Scientist: The target is the major pilus subunit operon regulatory protein from Escherichia coli: MSEYMKNEILEFLNRHNGGKTAEIAEALAVTDYQARYYLLLLEKEGMVQRSPLRRGMATYWFLKGEMQAGQNCSSTT

The starting antibody Fv is: VH: QVQLQESGPGLVKPSETLSLTCTVSGFSLRYYFWHWVRQAPGKGLEWLGVIDDEGSKSYNTPFTSRLTISVDTSKNQFSLKLSSVTAADTAVYYCARGGLGGFAHWGQGTLVTVSS VL: EIVLTQSPDFQSVTPKEKVTITCRASQSVGSYLHWYQQKPDQSPKLLIKHASTLESGIPSRFSGSGSGTDFTLTINSLEAEDAATYYCQQSYNAYPTFGQGTKLEIK

The two are predicted to dock like this:
């Protein structure tokens, strides 16, 4: 169960070059609470990282080492 | 390894605010959810609310108008305020570290009595 | 709100016998159902997580089963130290709830 969900999140982040908690929750058909739980586990394990927040923006998640390319709030890339 | 300790006044007058702090040692608040649970004497466990390290929170519905949970990451603490208390709020209050795998770590609990 | 209903409320049993406690959820919680032991004046202690996974340090006489709405905690050979109140708890969403508890006494 836990390993399955962690792998699904890593696949999502790989395919989408990052994402918000709510986007991950919707894609995996889980609650925001469930998605954040697994994201925090992955962060503790060193597999993902959180973006520094921009004022008024939601937290973005990225695979570890990929955050420099992954600001999504207004980028076309 | 992770230790949680509740602290605060054990006696609160009716209509006043119950205030408790949970001090977490042995681990950072960053990677977990932090819960308050209470137990009235001789009764079952009642979940109150949850907060994360970014201050996002959820409260049990009956408490939404009276309950405030907050976090202070610089002190590795999270807190509970329950306003307008009555005798029905007399309980042992626990803080706990939680998630989808249940509550593996609890504080020892602190009894709060609401009495004139 | 997801309501958890335990059965029985109370049970007095002979040492070394098998004990079964049930928990029924008002809607599916998948496998996000956990079991706790609580002795007088102590914090609850996690026994079983995710319906059937034994927590580290818990004796193997404890086991859990079920998914969805119907869950069972089993103690296969009861020890005197197992006298306690047992709770189920769901973590399916951000609003955990507990069963009402089952008090277990040893004859």
């Amino acid at each position: 169960m836990s390993e399955y969900m962690k792998n699904e999140i890593l696949e999502f982040l790989n395919r989408h070059n990052g994402g918000k908690t709510a986007e991950i929750a919707e894609a995996l058909a889980v609650t925001d609470y469930q998605a954040r739980y697994y994201l925090l586990l992955l962060e503790k394990e060193g597999m993902v990282q959180r973006s520094p927040l921009r004022r008024g923006m939601a937290t973005y998640w990225f695979l570890k080492g990929e955050m420099q390319a992954g600001q999504n709030c207004s980028s076309t890339t | 390894q992770v230790q949680l300790q509740e602290s605060g006044p054990g006696l609160v007058k009716p209509s006043e605010t119950l205030s408790l702090t949970c001090t977490v040692s042995g681990f950072s608040l960053r990677y977990y959810f932090w819960h308050w649970v209470r137990q009235a004497p001789g009764k079952g466990l009642e979940w109150l609310g949850v907060i994360d390290d970014e201050g996002s929170k959820s409260y049990n519905t009956p408490f939404t108008s009276r309950l405030t949970i907050s976090v202070d990451t610089s002190k590795n603490q999270f807190s509970l305020k329950l306003s307008s208390v009555t005798a029905a709020d007399t309980a042992v209050y626990y803080c706990a570290r939680g998630g989808l795998g249940g509550f593996a770590h609890w504080g020892q609990g602190t009894l709060v009595t609401v009495s004139s | 709100e997801i309501v958890l209903t335990q059965s029985p409320d109370f049970q007095s049993v002979t040492p070394k016998e098998k004990v079964t406690i049930t928990c029924r959820a008002s809607q599916s919680v998948g496998s996000y159902l956990h079991w706790y032991q609580q002795k007088p004046d102590q914090s609850p202690k996690l026994l079983i997580k995710h319906a059937s996974t034994l927590e580290s340090g818990i004796p193997s006489r404890f086991s859990g089963s079920g998914s969805g709405t119907d869950f069972t905690l089993t103690i296969n050979s009861l020890e005197a130290e197992d006298a306690a109140t047992y709770y189920c708890q769901q973590s399916y969403n951000a609003y955990p709830t507990f069963g009402q508890g089952t008090k277990l006494e040893i004859k």

Colleague: Every structure and binding outcome here is a computed prediction, untested by experiment.

Scientist: Numbering sequentially along the heavy chain (HC) and light chain (LC), the first variant has serine in place of HC Asp52, asparagine in place of HC Asp53, serine in place of HC Glu54 and isoleucine in place of LC Tyr32. I only have budget for improvements. Does it qualify?

Colleague: It doesn't; predicted binding goes down. In the template, our best design so far, these acidic CDR-H2 residues form salt bridges with target Arg36, and HC Asp53 and Glu54 also pair with target Arg50. The variant has no reliable pose. Lost charge pairing is a plausible cause, though the LC substitution may contribute.

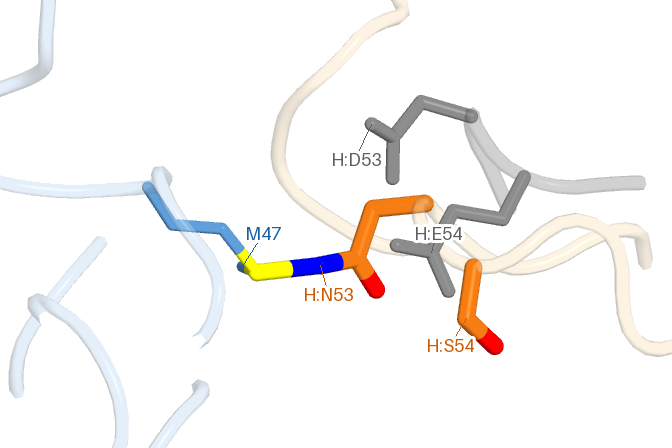
HC Ser54 and Asn53 near target Met47, with the old binder overlaid on the new pose, old side chains gray, new ones orange and target residues blue. The close-ups each come from a single predicted structure, whose polar contacts are dashed; the text counts only contacts that most of the models share.

Scientist: With only asparagine in place of HC Asp53, does the variant retain less affinity than the template?

Colleague: Yes, it is predicted to retain less. Asparagine is about the size of aspartate but neutral, and no dependable pose emerges. That suggests the charge facing target Arg36 and Arg50 matters.

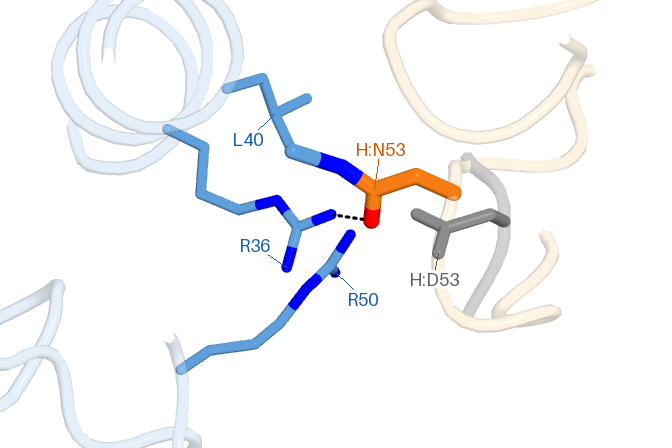
Asparagine in place of HC Asp53, with target Arg36, Leu40 and Arg50.

Scientist: What is the impact of aspartate in place of HC Arg30?

Colleague: Predicted binding strength decreases. This CDR-H1 arginine forms a salt bridge with target Glu43 and a backbone hydrogen bond with target Arg50, despite their like charges. Those contacts may help anchor this template, but the variant's placement is too uncertain to tell.

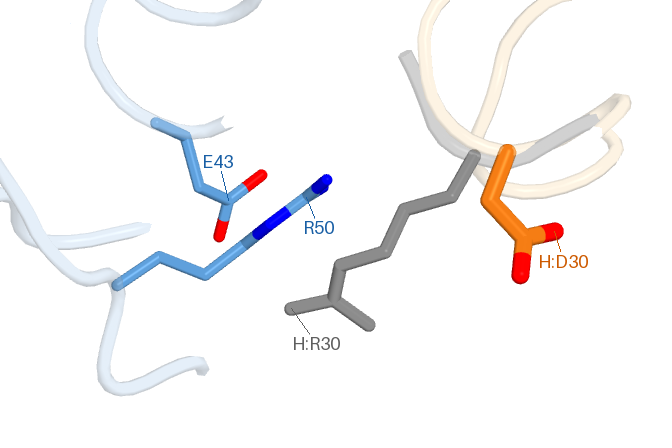
Aspartate in place of HC Arg30, with target Glu43 and Arg50.

Scientist: Up, down or flat: how does aspartate in place of HC Glu54 affect binding?

Colleague: Down, in the prediction. Glutamate pairs with target Arg36 and Arg50 and hydrogen bonds to target Thr59. Aspartate keeps the charge but gives no trustworthy pose, so its shorter reach may matter in this setting.

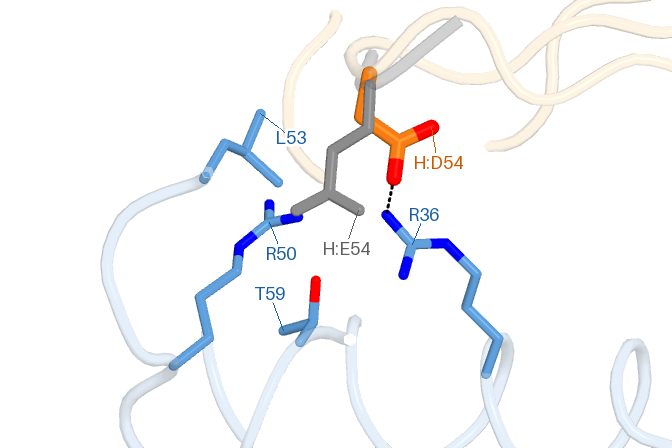
Aspartate in place of HC Glu54, with target Arg36, Arg50, Leu53 and Thr59.

Scientist: Does alanine in place of HC Glu54 earn a place in my budget?

Colleague: It doesn't; computed binding falls. A methyl group cannot supply the glutamate's salt bridges or hydrogen bond, which may be why the complex has no settled arrangement.

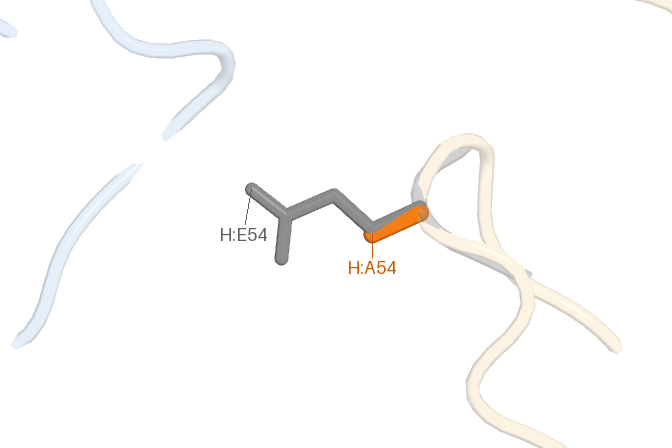
Alanine in place of HC Glu54, with the old binder overlaid on the new pose.

Scientist: Take lysine in place of HC Arg30, aspartate in place of HC Glu54, leucine in place of LC Tyr32 and serine in place of LC Ala94. Does that retain less affinity?

Colleague: Yes, modelled affinity is lower. The HC substitutions preserve charge but shorten salt-bridging side chains, while the LC substitutions alter residues touching target Tyr33, Gln34 and Tyr38. With no credible pose and several changes, I can't single one out.

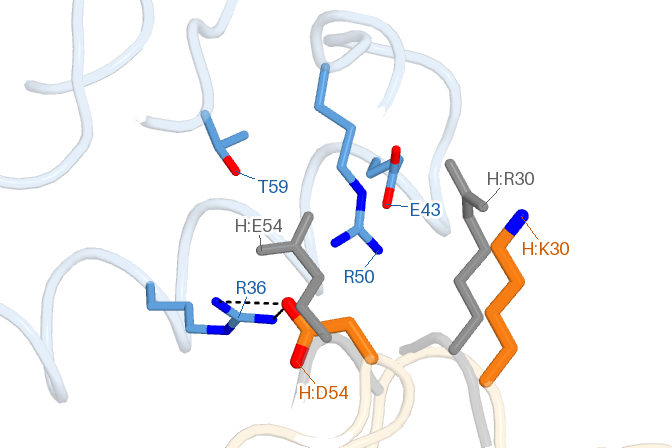
HC Asp54 and Lys30, with target Arg36, Glu43, Arg50 and Thr59.

Scientist: Identify the impact of histidine in place of HC Arg30.

Colleague: Expected binding strength decreases. Histidine is shorter and mostly neutral, so it probably cannot reproduce the pairing with target Glu43 found in this template. Its own contacts remain uncertain.

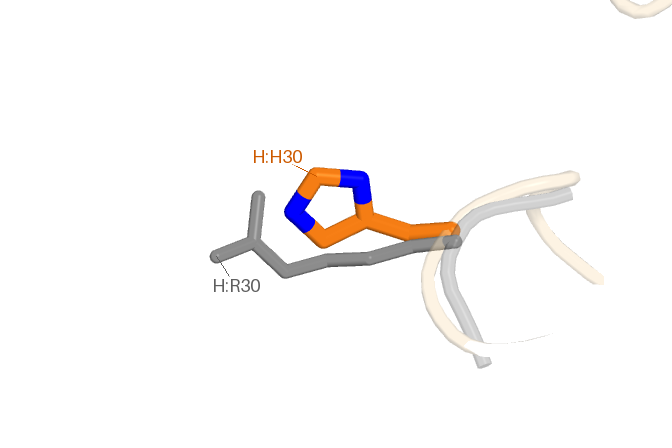
Histidine in place of HC Arg30, with the old binder overlaid on the new pose.

Scientist: Up, down or flat for glutamate in place of HC Asp52?

Colleague: Down, as modelled. The aspartate forms a salt bridge with target Arg36, whereas the variant cannot be placed reliably. Since the charge is unchanged, the extra length may be a poor fit.

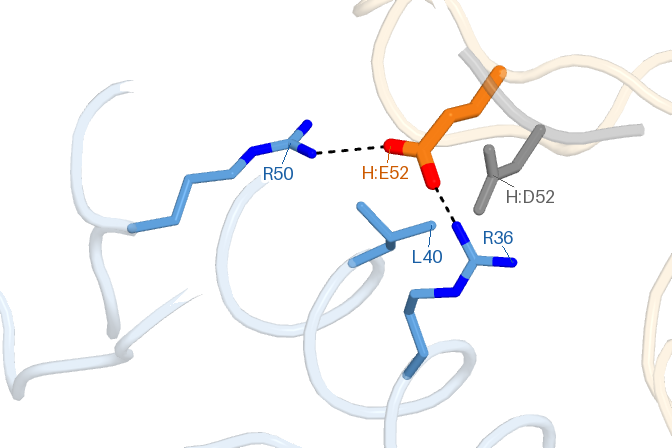
Glutamate in place of HC Asp52, with target Arg36, Leu40 and Arg50.

Scientist: Does isoleucine in place of HC Leu100 qualify as an improvement?

Colleague: It doesn't; predicted binding is about flat. Either CDR-H3 side chain nestles against target Tyr33, Gln34, Tyr37 and Tyr38, suggesting that this largely aromatic patch accepts both hydrophobic shapes. Some hydrogen bonds rearrange elsewhere, and the starting design remains the template.

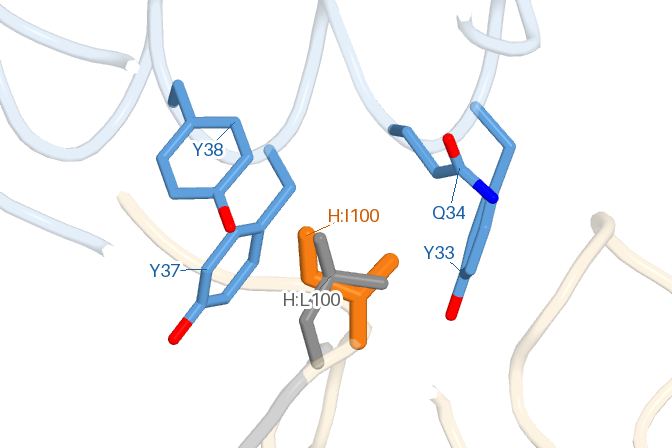
Isoleucine in place of HC Leu100, with target Tyr33, Gln34, Tyr37 and Tyr38.

Scientist: Consider aspartate in place of HC Glu54, tyrosine in place of HC Ser56, arginine in place of LC Ser31 and leucine in place of LC Tyr32. Does that retain less affinity?

Colleague: No, it is predicted to hold more, and it becomes the template. HC Tyr56 rests against target Tyr33 and Arg36, where serine has no lasting contact. HC Asp54 keeps the bridges to target Arg36 and Arg50 but loses the bond to Thr59. LC Leu32 still meets target Gln34, without the hydrogen bond to Tyr38, and LC Arg31 makes no stable contact. Elsewhere, LC Tyr92 gains a backbone hydrogen bond to target Thr31, HC Arg30 loses its bond and packing with target Arg50, and HC Asp53 loses its bridge to target Arg36.

Since HC Asp54 alone is unfavorable, its companions apparently compensate. The new tyrosine is a candidate, because rings pack well against aromatic and arginine side chains, but its effect isn't isolated.

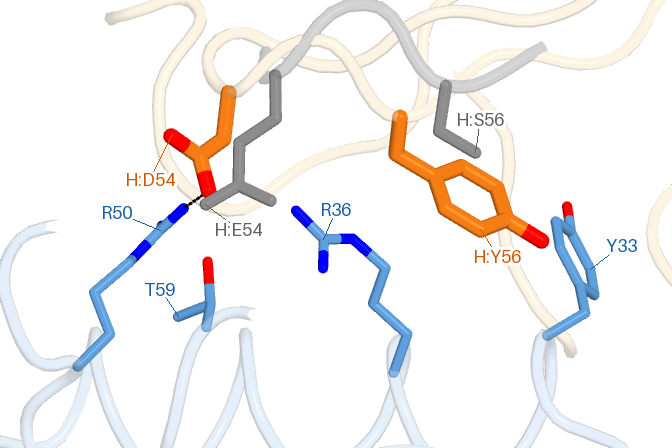
HC Asp54 and Tyr56, with target Tyr33, Arg36, Arg50 and Thr59.

Scientist: What is the impact of leucine in place of HC Tyr31, methionine in place of HC Phe33, isoleucine in place of HC Tyr56 and glutamine in place of LC Tyr92?

Colleague: Predicted binding strength decreases sharply. In the template, HC Tyr31 lies against target Glu43 and Lys44, and HC Phe33 covers target Tyr33, Arg36, Tyr37 and Leu40. The rings at HC 56 and LC 92 also go, and no convincing pose remains. Aromatic packing along this helix and the adjoining loop seems important collectively.

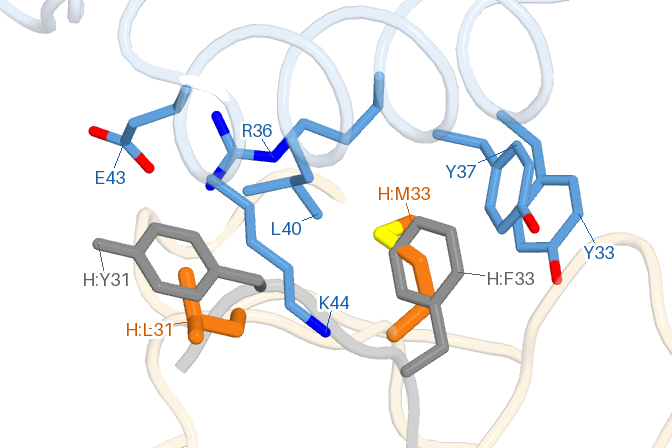
HC Met33 and Leu31, with target Tyr33, Arg36, Tyr37, Leu40, Glu43 and Lys44.

Scientist: Up, down or flat for isoleucine in place of both HC Leu100 and LC Leu32, threonine in place of LC Asn93 and serine in place of LC Ala94?

Colleague: Roughly flat by prediction, so the template stays. HC Ile100 and LC Ser94 preserve the existing packing. LC Ile32 only grazes target Gln34, and LC Thr93 trades packing with target Thr31 for a faint touch on Tyr33. New contact between LC Tyr92 and target Gln34 may offset this.

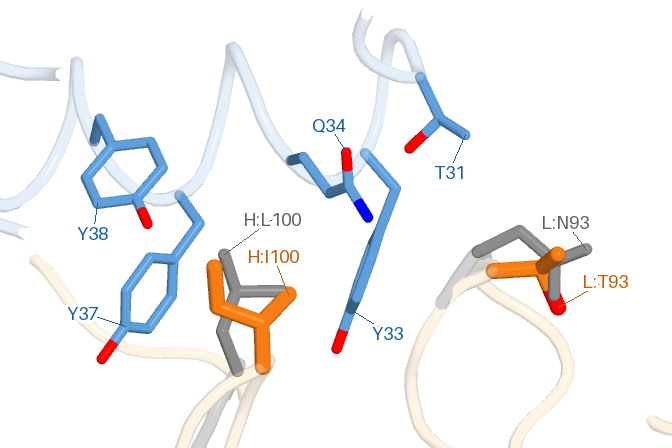
HC Ile100 and LC Thr93, with target Thr31, Tyr33, Gln34, Tyr37 and Tyr38.

Scientist: Does glutamate in place of HC Arg30 leave less affinity?

Colleague: No, expected affinity is about the same, and arginine stays. Glutamate makes no persistent contact, so the attraction to target Glu43 and the like-charge approach to target Arg50 disappear together, perhaps cancelling. This template already lacks the backbone bond from HC Arg30, which may explain why the position is now more tolerant.

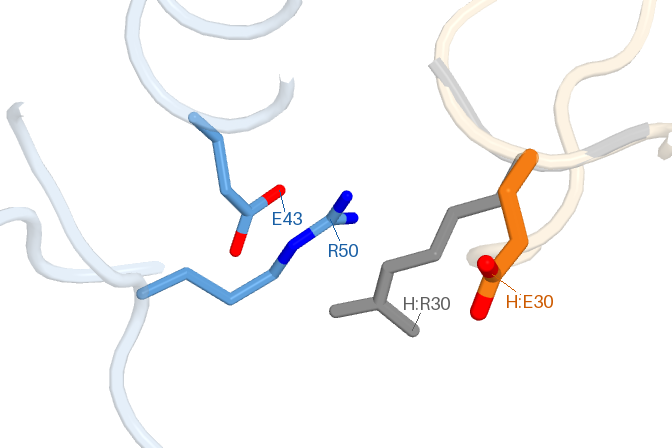
Glutamate in place of HC Arg30, with target Glu43 and Arg50.

Scientist: Identify the impact of isoleucine in place of HC Leu29.

Colleague: Computed binding strength increases slightly, and this becomes the template. Neither CDR-H1 residue steadily touches the target, and HC Arg30 loses its salt bridge to target Glu43. The contacts don't explain the gain.

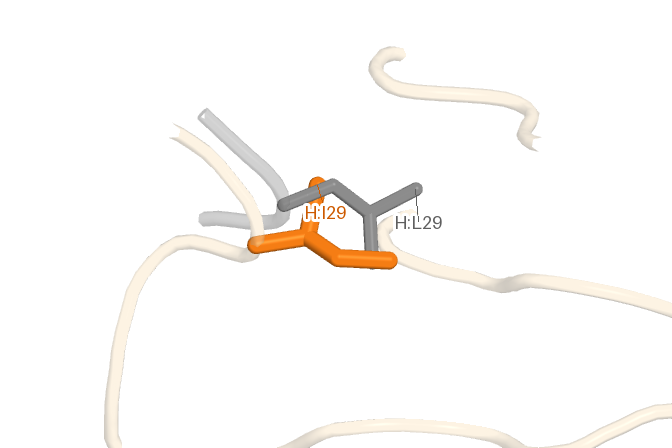
Isoleucine in place of HC Leu29.

Scientist: Up, down or flat for serine in place of LC Ala94?

Colleague: Essentially flat in the model, so alanine stays. Both small CDR-L3 residues sit against target Tyr33, and the hydroxyl appears to add nothing.

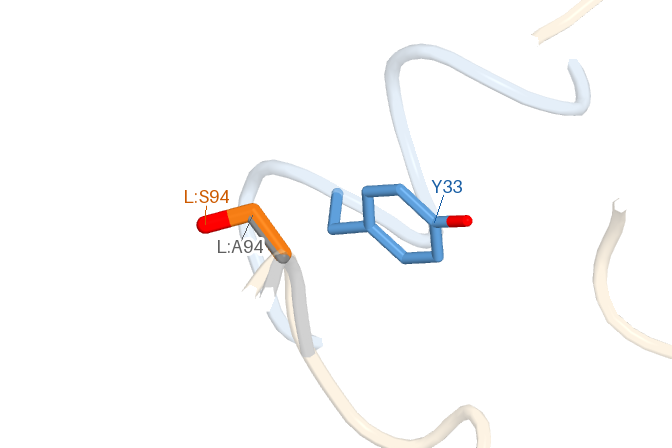
Serine in place of LC Ala94, with target Tyr33.

Scientist: Take lysine in place of HC Arg30, serine in place of HC Tyr56, serine in place of LC Arg31 and tyrosine in place of LC Leu32. Does that qualify for my budget?

Colleague: It doesn't; predicted binding drops steeply. HC Ser56 loses the packing against target Tyr33 and Arg36, and HC Lys30 only brushes target Leu40 and Arg50. LC Tyr32 keeps contact with target Gln34, while LC Ser31 has no steady partner. HC Asp53 gains bridges to target Arg36 and Arg50, but HC Asp54 lets go of Arg50 and HC Tyr32 leaves target Lys44. This fits the idea that HC Asp54 needs support from the substitutions it arrives with, without proving which.

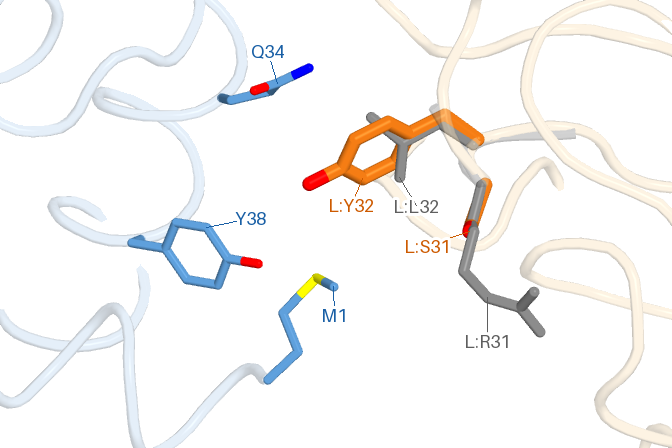
LC Tyr32 and Ser31, with target Met1, Gln34 and Tyr38.

Scientist: With glutamate in place of HC Gly55, does the variant retain less affinity?

Colleague: No, it holds more in the prediction and becomes the template. Neither residue has a stable target contact, but HC Asp52 now packs against target Leu40 and HC Asp53 gains a salt bridge to target Arg50. The benefit may be indirect, through the shape of CDR-H2 or its greater negative charge near the target's arginines.

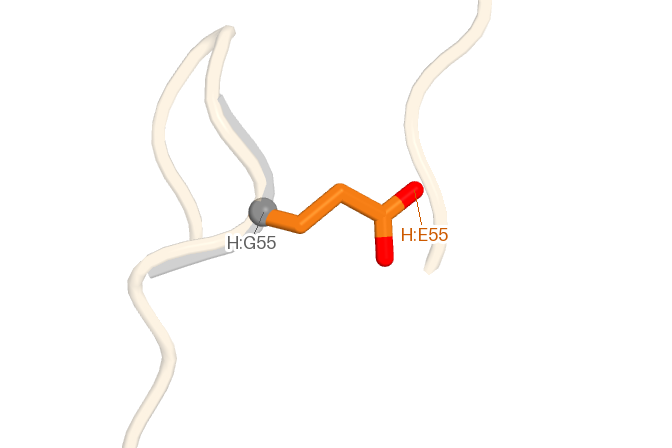
Glutamate in place of HC Gly55.

Scientist: What is the impact of aspartate in place of LC Ala94?

Colleague: Modelled binding strength is practically unaffected, so the template stands. Aspartate leans on target Tyr33 as alanine does and finds no charged partner. HC Arg30 is no longer close to target Arg50, with no evident benefit.

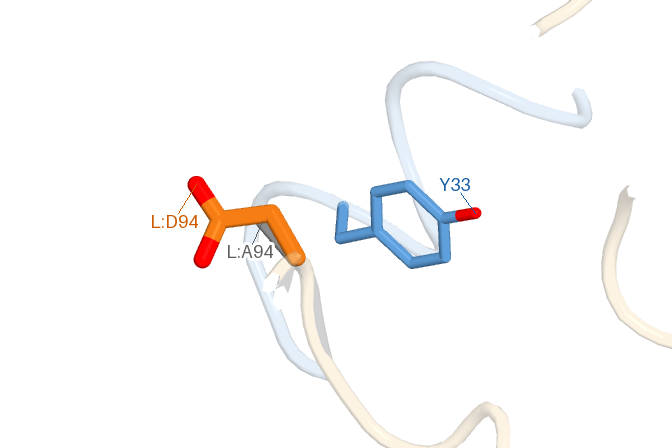
Aspartate in place of LC Ala94, with target Tyr33.

Scientist: Up, down or flat for lysine in place of LC Tyr92?

Colleague: Far down, by prediction. The backbone hydrogen bonds to target Thr31 and Gln34 survive, but the packing against Thr31 is lost. HC Asp52 also stops packing against target Leu40, as does HC Asp54 against target Arg50 and Leu53, although HC Arg30 regains its bridge to target Glu43. The ring may help seat the whole binder, or the added positive charge may be unwelcome.

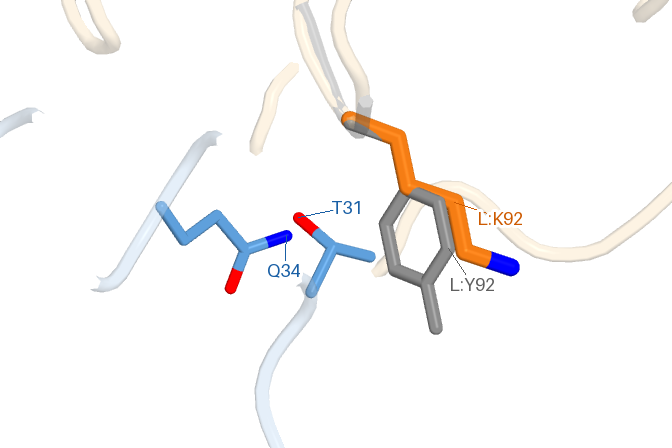
Lysine in place of LC Tyr92, with target Thr31 and Gln34.

Scientist: Which design is best overall?

Colleague: The template carrying HC Ile29, Asp54, Glu55 and Tyr56 with LC Arg31 and Leu32. Its predicted binding is far better than the starting design's, though confidence in its interface is moderate. Its sequence is: VH: QVQLQESGPGLVKPSETLSLTCTVSGFSIRYYFWHWVRQAPGKGLEWLGVIDDDEYKSYNTPFTSRLTISVDTSKNQFSLKLSSVTAADTAVYYCARGGLGGFAHWGQGTLVTVSS VL: EIVLTQSPDFQSVTPKEKVTITCRASQSVGRLLHWYQQKPDQSPKLLIKHASTLESGIPSRFSGSGSGTDFTLTINSLEAEDAATYYCQQSYNAYPTFGQGTKLEIK

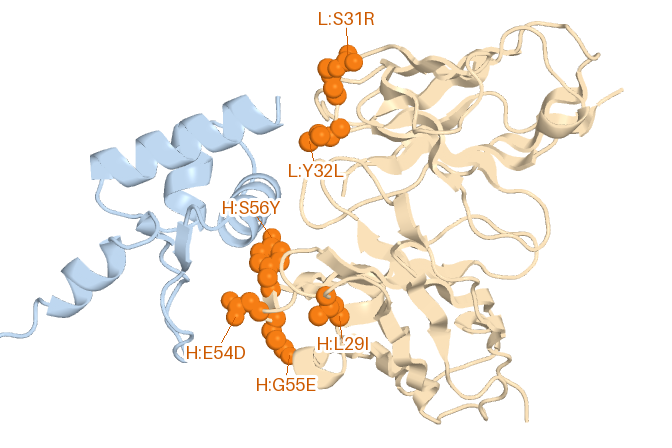
The whole final complex, with the target pale blue, the binder pale orange and side chains that differ from the start as orange spheres.

Scientist: What does this target want from a binder?

Colleague: The predictions favor an acidic CDR-H2 facing target Arg36 and Arg50, with aspartates at HC 52 and 53, an acid at HC 54 and a supporting glutamate at HC 55. Aspartate at HC 54 does well only in designs that also have HC Tyr56 and LC Arg31, plus leucine or isoleucine at LC 32.

They also favor rings along the target helix from Tyr33 to Lys44, supplied by HC Tyr31, Tyr32, Phe33 and Tyr56, though that evidence comes from contacts and grouped substitutions. Tyrosine at LC 92, beside target Thr31, is strongly preferred to lysine. HC 100 accepts leucine or isoleucine, LC 94 accepts alanine, serine or aspartate, and the need for HC Arg30 depends on the template.

The predictions argue against neutralizing the acids at HC 53 or 54, lengthening HC Asp52, or stripping the aromatic side chains from the interface.